Changes to a two-helix minibinder against a bacterial nucleoside 2-deoxyribosyltransferase

The starting design was a 91-residue minibinder that laid two helices across a lysine-rich face of its target, a bacterial nucleoside 2-deoxyribosyltransferase. Every structure and binding effect described here was computed rather than measured.

Target sequence: MQSNRPRKKIITICSSAAFYKDVIEIEKELKKLGFKVKIPKTANKMRKANNFDVNFYKTWFNNKADYNIKRQLMKDHFNKVIEADAILVLNKEKNGVAGYIGGNGLMEMTIAFHYKKPIFIYDSISDDLNIAEEVYGLNPIFINKDLNLIAEKLNSRIKTKKSA

Starting binder: SEELEELEEQNAIFNKIQNIFDIKYHEFLIRKNAFIEKAKKEEKNEENDEKIKLIEKIAAILVKIILLFNSIDEVMDDIIDDYIDEIEEAQ

Folding the sequences together gives this model.
């Protein structure tokens, strides 16, 4: 007989590489809330190697042919966004810009938007963020560092969907 | 389960190999870039141009190996996740 347990919802975390140490901690917290979590491959490599030096992994800044590696990593993470039930953009202050979201984050939000996946953003963004217009246009849900809001939004939707 | 533990042990060995390769590749890039920088300071000559072409071809091969390792790591992660899901669903 089939199990009556609902499948775990999948959250894909999107983040600047500068925040990958925090991605590891947020993954733990989301798993405690009952989610299956996908993180960037490089964040997982950093954890496994105990080496969070971004420049060690971003070799395409030192060799143009290594953009083939970046391209693979981008495609792999785009697929994780498509496979997810929702994404969480983990944003933090970077170089004096509050709530920094980079170009990869914007592209991943765009893919989530196109596939009708809810977009959660961990913290507010600054109006000085150069892509703020685009971020707001993608209709995200800002969670003000409260991961429980993700659980409320996604698990509540499962319970209310059974109505005809 | 014994199957999940064996798979996780093999994955850990693979991840160690991958990390060693990443370190050696980083060392290779340092040496490659030092050579190219030195060659730029010298007068242009065919011998340096041919050496640069060869070094870049070697770098391209090493990148293909990194791409393969990344693909294998993704497959291993998916298989482990599927095993974990099966165990949790059976409970």

The binder's first helix ran past target K48, K45 and F56 to the T59–N63 loop and D66. Its second covered target I69 and Q72, then offered a row of carboxylates to target K41, K38, K36 and K8. Each variant was built on the best design so far, called the parent.

1. N70D+E74D changed two second-helix residues lying against target K41. N70 had also hydrogen-bonded to target Q72, and E74 had formed salt bridges with target K41 and K80. Binding-wise, the variant was predicted to be essentially unchanged, and the parent stayed. D70 paired with target K45, but the hydrogen bonds to Q72 went and the shorter D74 no longer reached K80. Gains and losses may have cancelled.

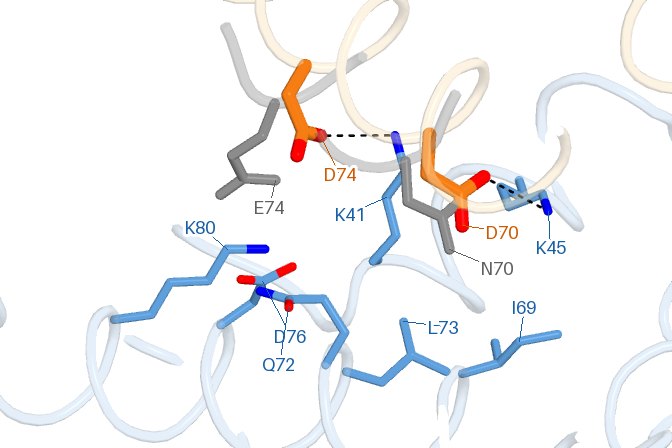
N70D+E74D near target K41, K45, Q72 and K80, with old side chains gray, new ones orange and target residues blue. Throughout, dashed lines are the polar contacts of just the one model drawn; the text follows the consensus of the predictions, so the two can differ.

2. L29K+V63A replaced a first-helix leucine resting on target T59 and N63, and a second-helix valine touching target I69. It would seem from the model that this left affinity about where it was, so neither change was kept. K29 hydrogen-bonded to target T59 and paired with D66, while A63 still reached I69. Weakened hydrogen bonding to target Q72 perhaps offset the gain.

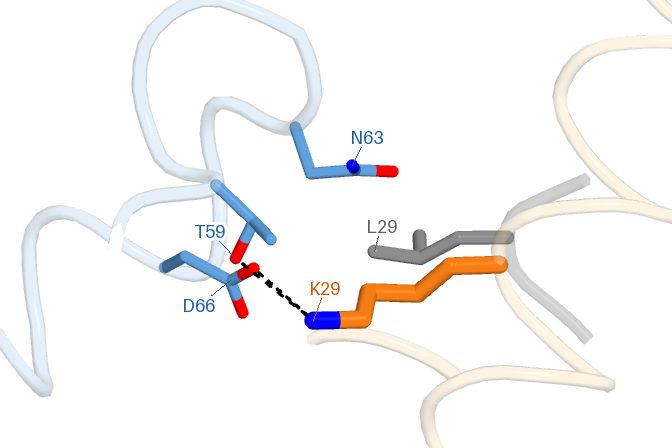
L29K beside target T59, N63 and D66.

3. N15D+H26A+A39V+E89A altered N15, hydrogen-bonded to target K48, H26, lying against target F56, and two residues without steady contacts. The variant was expected to bind about as tightly as the parent, which was retained. D15 turned the hydrogen bond into a salt bridge, and A26 still touched target F56, suggesting that the histidine ring was dispensable.

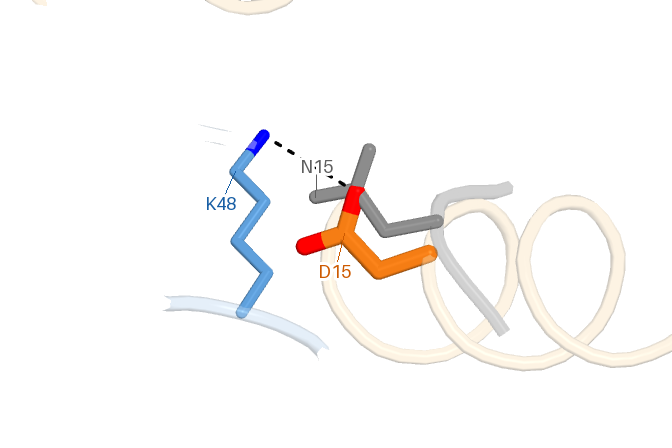
N15D beside target K48.

4. N11Q+R31K changed two first-helix residues: N11 had grazed target K48, and R31 had no regular partner. Adding these to the binder was predicted to make little difference, and they were dropped. Both conservative replacements remained as peripheral as the originals.

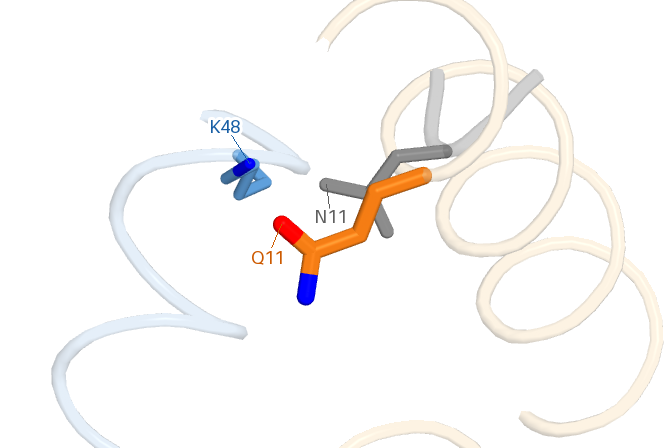
N11Q near target K48.

5. E56L+E74F removed two second-helix glutamates, one brushing target N63, the other bridging target K41 and K80 but close to the like charge of target D76. Predicted binding remained comparable, and the parent stood. L56 made no steady contact, while F74 lay against target K41, Q72 and D76, and binder D77 picked up K41. Position 74 apparently did not need an acid.

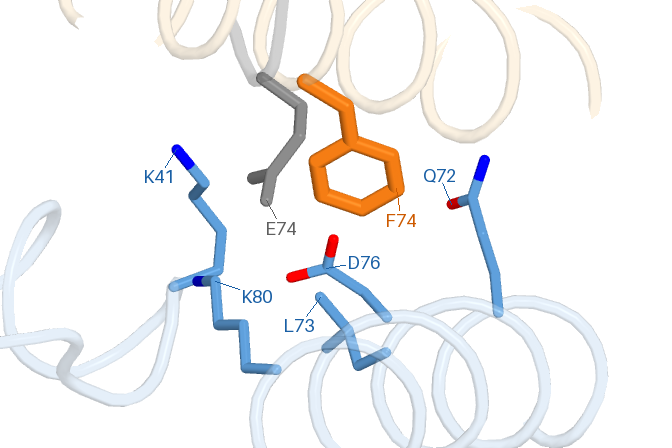
E74F among target K41, Q72, D76 and K80.

6. N15T+I23W+I66V+D81W changed residues that had met target K48, F56, I69 and the K36/K38 pair, respectively. With these, the binder's modelled hold loosened, and the variant was discarded. T15 lost its hydrogen bond, W81 left both lysines, and the hydrogen bonds to target Q72 disappeared, although W23 and V66 kept their partners. No single change could be blamed.

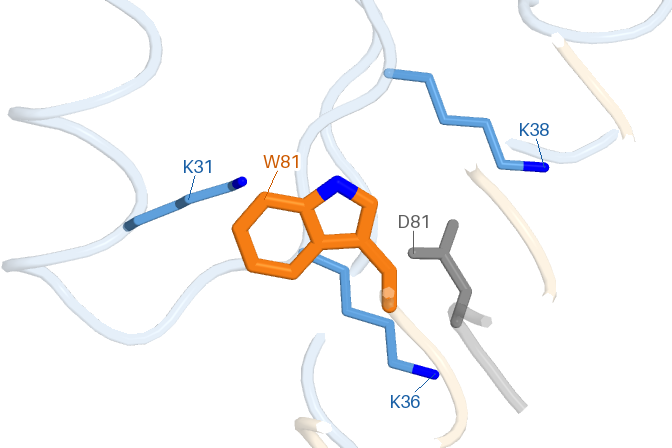
D81W with target K31, K36 and K38.

7. Y25N+I66Y replaced a first-helix tyrosine that lay against target T59 and D66, hydrogen-bonding to the latter, and the isoleucine on target I69. In the prediction, binding was impaired, so the parent stayed. N25 made no steady contact. Y66 kept target I69 and hydrogen-bonded to K45, but the hydrogen bonds to Q72 were lost. Either the missing ring at 25 or the extra bulk at 66 could have been responsible.

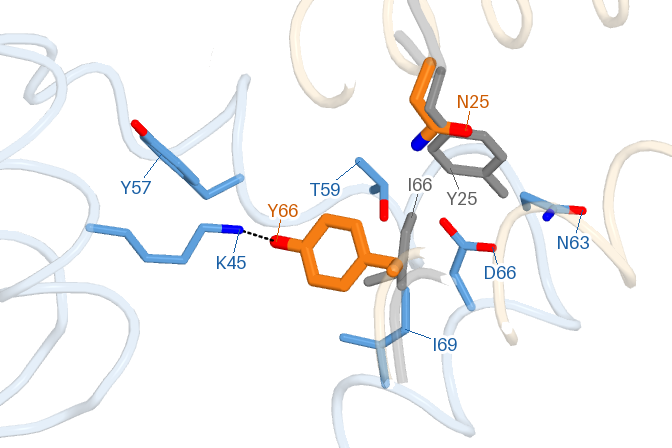
Y25N+I66Y with target K45, T59, D66 and I69.

8. Q18R+H26Q+I66A+N70D altered residues touching target K45, F56, I69 and the K41/Q72 pair, respectively. The calculation left affinity far lower, and nothing was kept. A66 lost target I69, R18 put a positive charge against target K45, and binder D73 lost its bridge to K41. Q26 gained a backbone hydrogen bond to target F56, and D70 again paired with K45. Since N70D and another change at 26 had been tolerated, I66A and Q18R were the likelier causes.

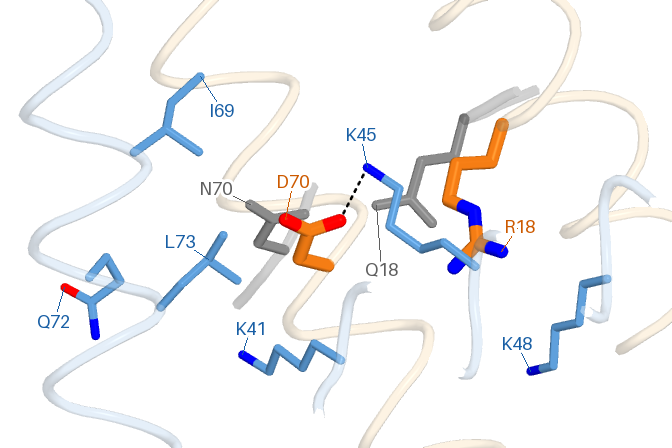
N70D and Q18R near target K41, K45, K48 and Q72.

9. Q18E+L29F+K32E+E56Y changed Q18, against target K45, and three residues by the target loop: L29 on T59 and N63, K32 hydrogen-bonded to N63, and E56 grazing it. The variant was predicted to bind less tightly than the parent and was set aside. E18 paired with target K45 and F29 spread onto N62, but E32 and Y56 found no partner, and binder N33 lost its hydrogen bond to the N62 backbone. Disturbed bonding along the loop may have outweighed the gains.

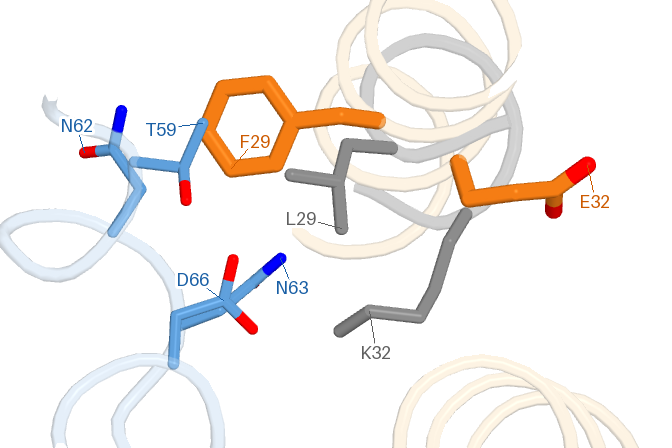
L29F+K32E beside target T59, N62, N63 and D66.

10. I23Y+V63A changed hydrophobic residues resting on target F56 and I69, respectively. The pair was expected to make binding no different, and the parent was kept. Both replacements held the same partners, suggesting some latitude in size, although the hydrogen bonds to target Q72 dropped out.

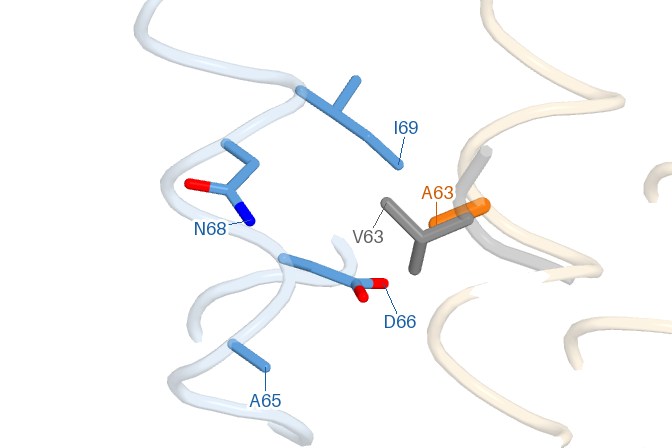
V63A near target A65, D66 and I69.

11. L67V+E88Q changed the second-helix leucine that touched target I69 and Q72, with a backbone hydrogen bond to Q72, and the glutamate paired with target K8. Computed binding remained comparable, and neither was carried forward. V67 preserved the leucine's contacts, while Q88 only skimmed K8, so that outlying salt bridge probably contributed little.

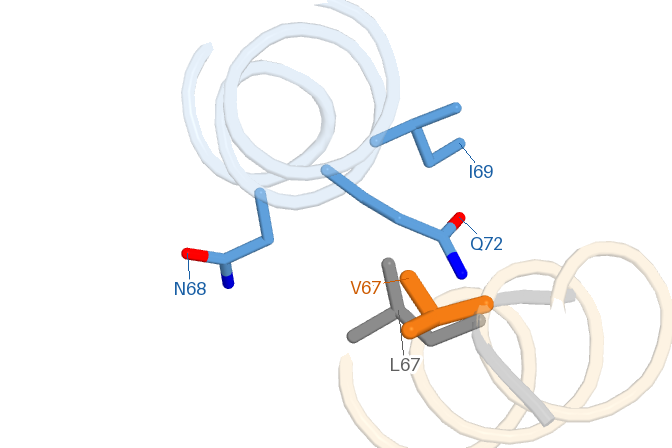
L67V beside target N68, I69 and Q72.

12. Y25F+E89K removed the hydroxyl from the tyrosine on target T59 and D66, and reversed a charge that had no steady partner. The predicted hold on the target loosened, and the parent stayed. F25 still touched target D66 but could not hydrogen-bond to it, and lost T59. That pointed to the hydroxyl, though K89, just reaching target R5, may have added repulsion.

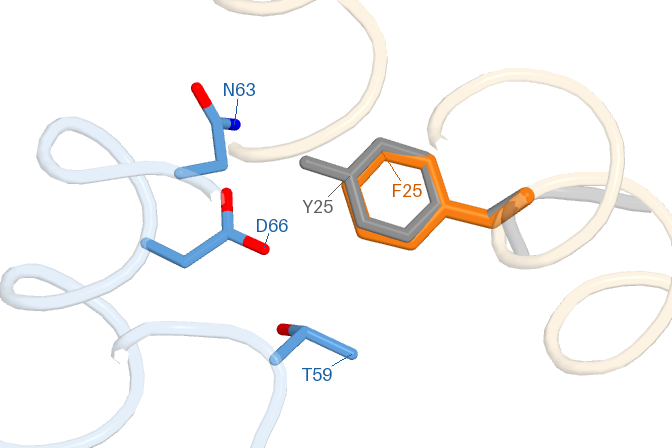
Y25F beside target T59, N63 and D66.

13. N11S+D78E changed the asparagine grazing target K48 and a second-helix aspartate paired with target K38. Binding-wise, the model showed little change, and the variant was not kept. Neither new residue made steady contact. The lost salt bridge was perhaps redundant, since binder D81 also served K38.

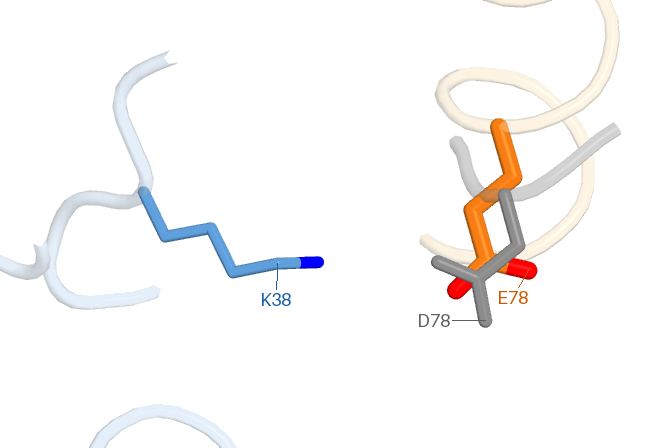
D78E near target K38.

14. N11D+D22I+D81G+Q91E altered N11, near target K48; D22, paired with target K45 and touching F56; D81, on target K36 and K38; and the free terminal Q91. Predicted affinity seemed to stay where it was, as did the parent. I22 kept only target F56, and G81 and E91 had no steady partners. However, D11 paired with target K48, and binder D73 switched to K45, so the charge network appeared able to rearrange.

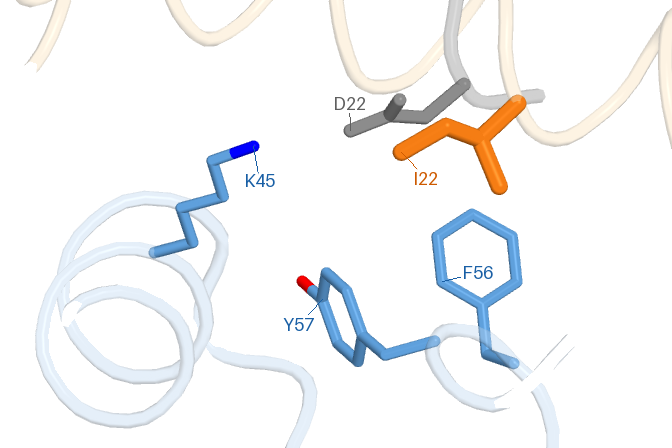
D22I beside target K45, F56 and Y57.

15. L67I+E74K changed the leucine on target I69 and Q72, and the glutamate bridging target K41 and K80 near D76. The variant was predicted to bind more tightly and became the new parent. I67 kept the leucine's contacts and added target N68, while K74 only brushed K41 and D76. Better packing or relief of repulsion from D76 might explain it, but the changes were not tested separately, and removing that acid in variant 5 had brought no gain.

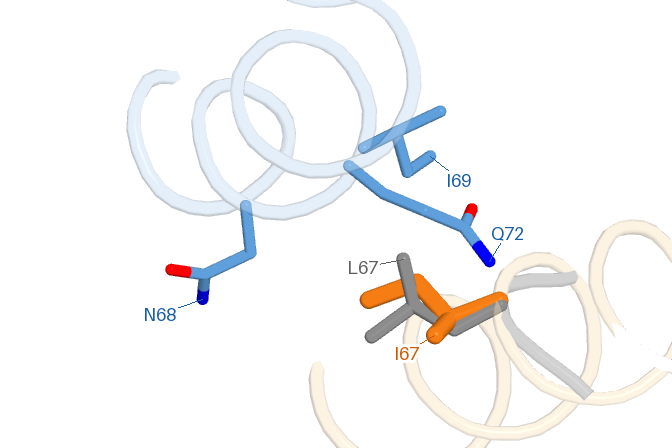
L67I beside target N68, I69 and Q72.

16. S71N+D81E lengthened two second-helix residues, one hydrogen-bonded to target Q72, the other paired with target K38. Adding them was expected to leave binding much the same, and they were not retained. N71 kept the hydrogen bond, and E81 bridged both target K36 and K38. Another salt bridge, presumably exposed to solvent, seemed worth little.

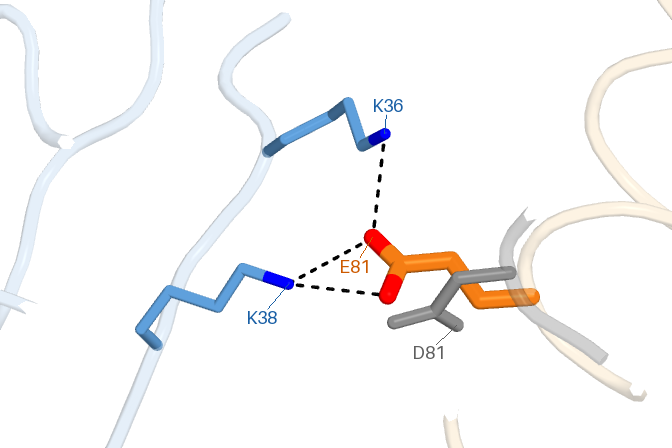
D81E with target K36 and K38.

17. Y25M+E56R+D73T+D81N replaced the tyrosine on target T59 and D66, the glutamate skimming target N63, and the aspartates paired with target K41 and K38. Predicted binding deteriorated sharply, and the parent stood. The binder could not be placed reliably, so no new contacts could be read. Losing the tyrosine while stripping acids opposite a basic surface was a plausible cause.

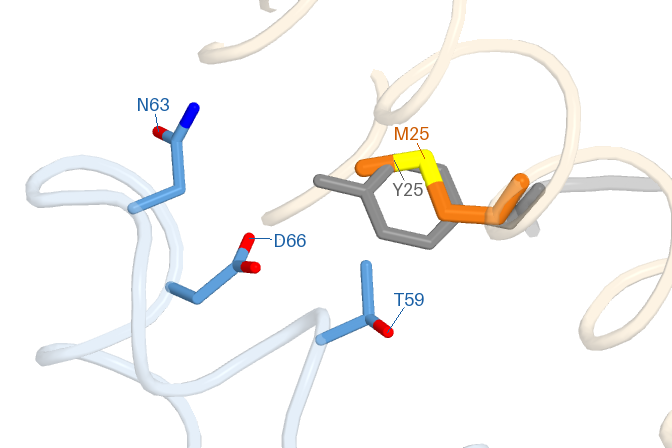
Y25M with target T59, N63 and D66.

18. N15D+N19I+L29K+V63A changed N15, hydrogen-bonded to target K48; N19, grazing target A49 and Y57; L29, on target T59 and N63; and V63, on target D66 and I69. With these, the modelled hold tightened, and all were kept. D15 paired with target K48, I19 settled against A49, K29 bonded to T59 and D66, and A63 touched A65 and I69. Only N19I was new, and the others had appeared in neutral variants, making the added hydrophobic contact an attractive explanation. The combination and the different parent could also have mattered.

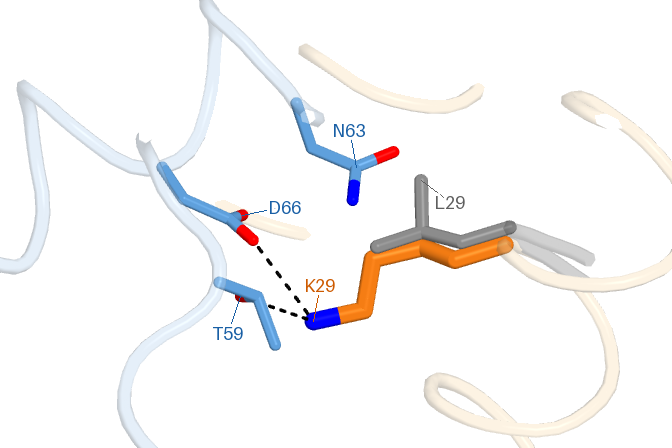
L29K beside target T59, N63 and D66.

The best design carried N15D+N19I+L29K+V63A+L67I+E74K. It had a confidently modelled interface and was predicted to bind better than the start.

Final binder: SEELEELEEQNAIFDKIQIIFDIKYHEFKIRKNAFIEKAKKEEKNEENDEKIKLIEKIAAILAKIIILFNSIDKVMDDIIDDYIDEIEEAQ

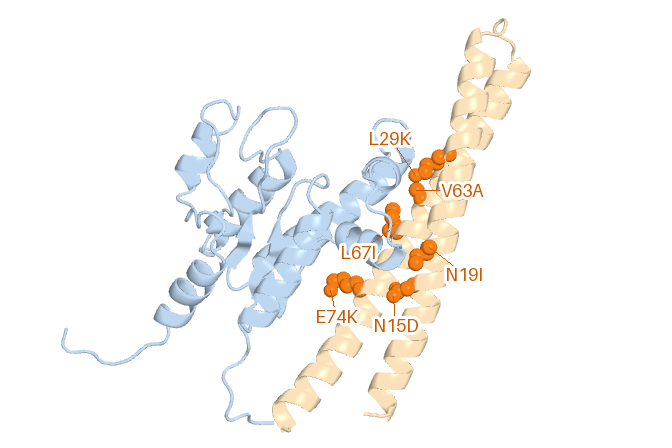
The final complex, with the target pale blue, the binder pale orange and side chains that differ from the start as orange spheres.

For this target, the predictions favored tyrosine at binder position 25, hydrogen-bonded to target D66, and isoleucine at 66, against target I69. Every variant replacing either fared worse, though always alongside other changes. Around them, the best design used isoleucine at 67 by target N68, I69 and Q72, isoleucine at 19 on A49, and a small residue at 63. Lysines at 29 and 32 suited the polar patch of target T59, N63 and D66.

Acids at binder 15, 22, 73, 81, 85 and 88 matched the target's lysines, but several individual salt bridges appeared expendable, and position 74 needed no acid. The predictions argued against combinations that removed several acids along with the tyrosine, put a positive charge against target K45, or broke the hydrogen bonds to the N62–N63 loop.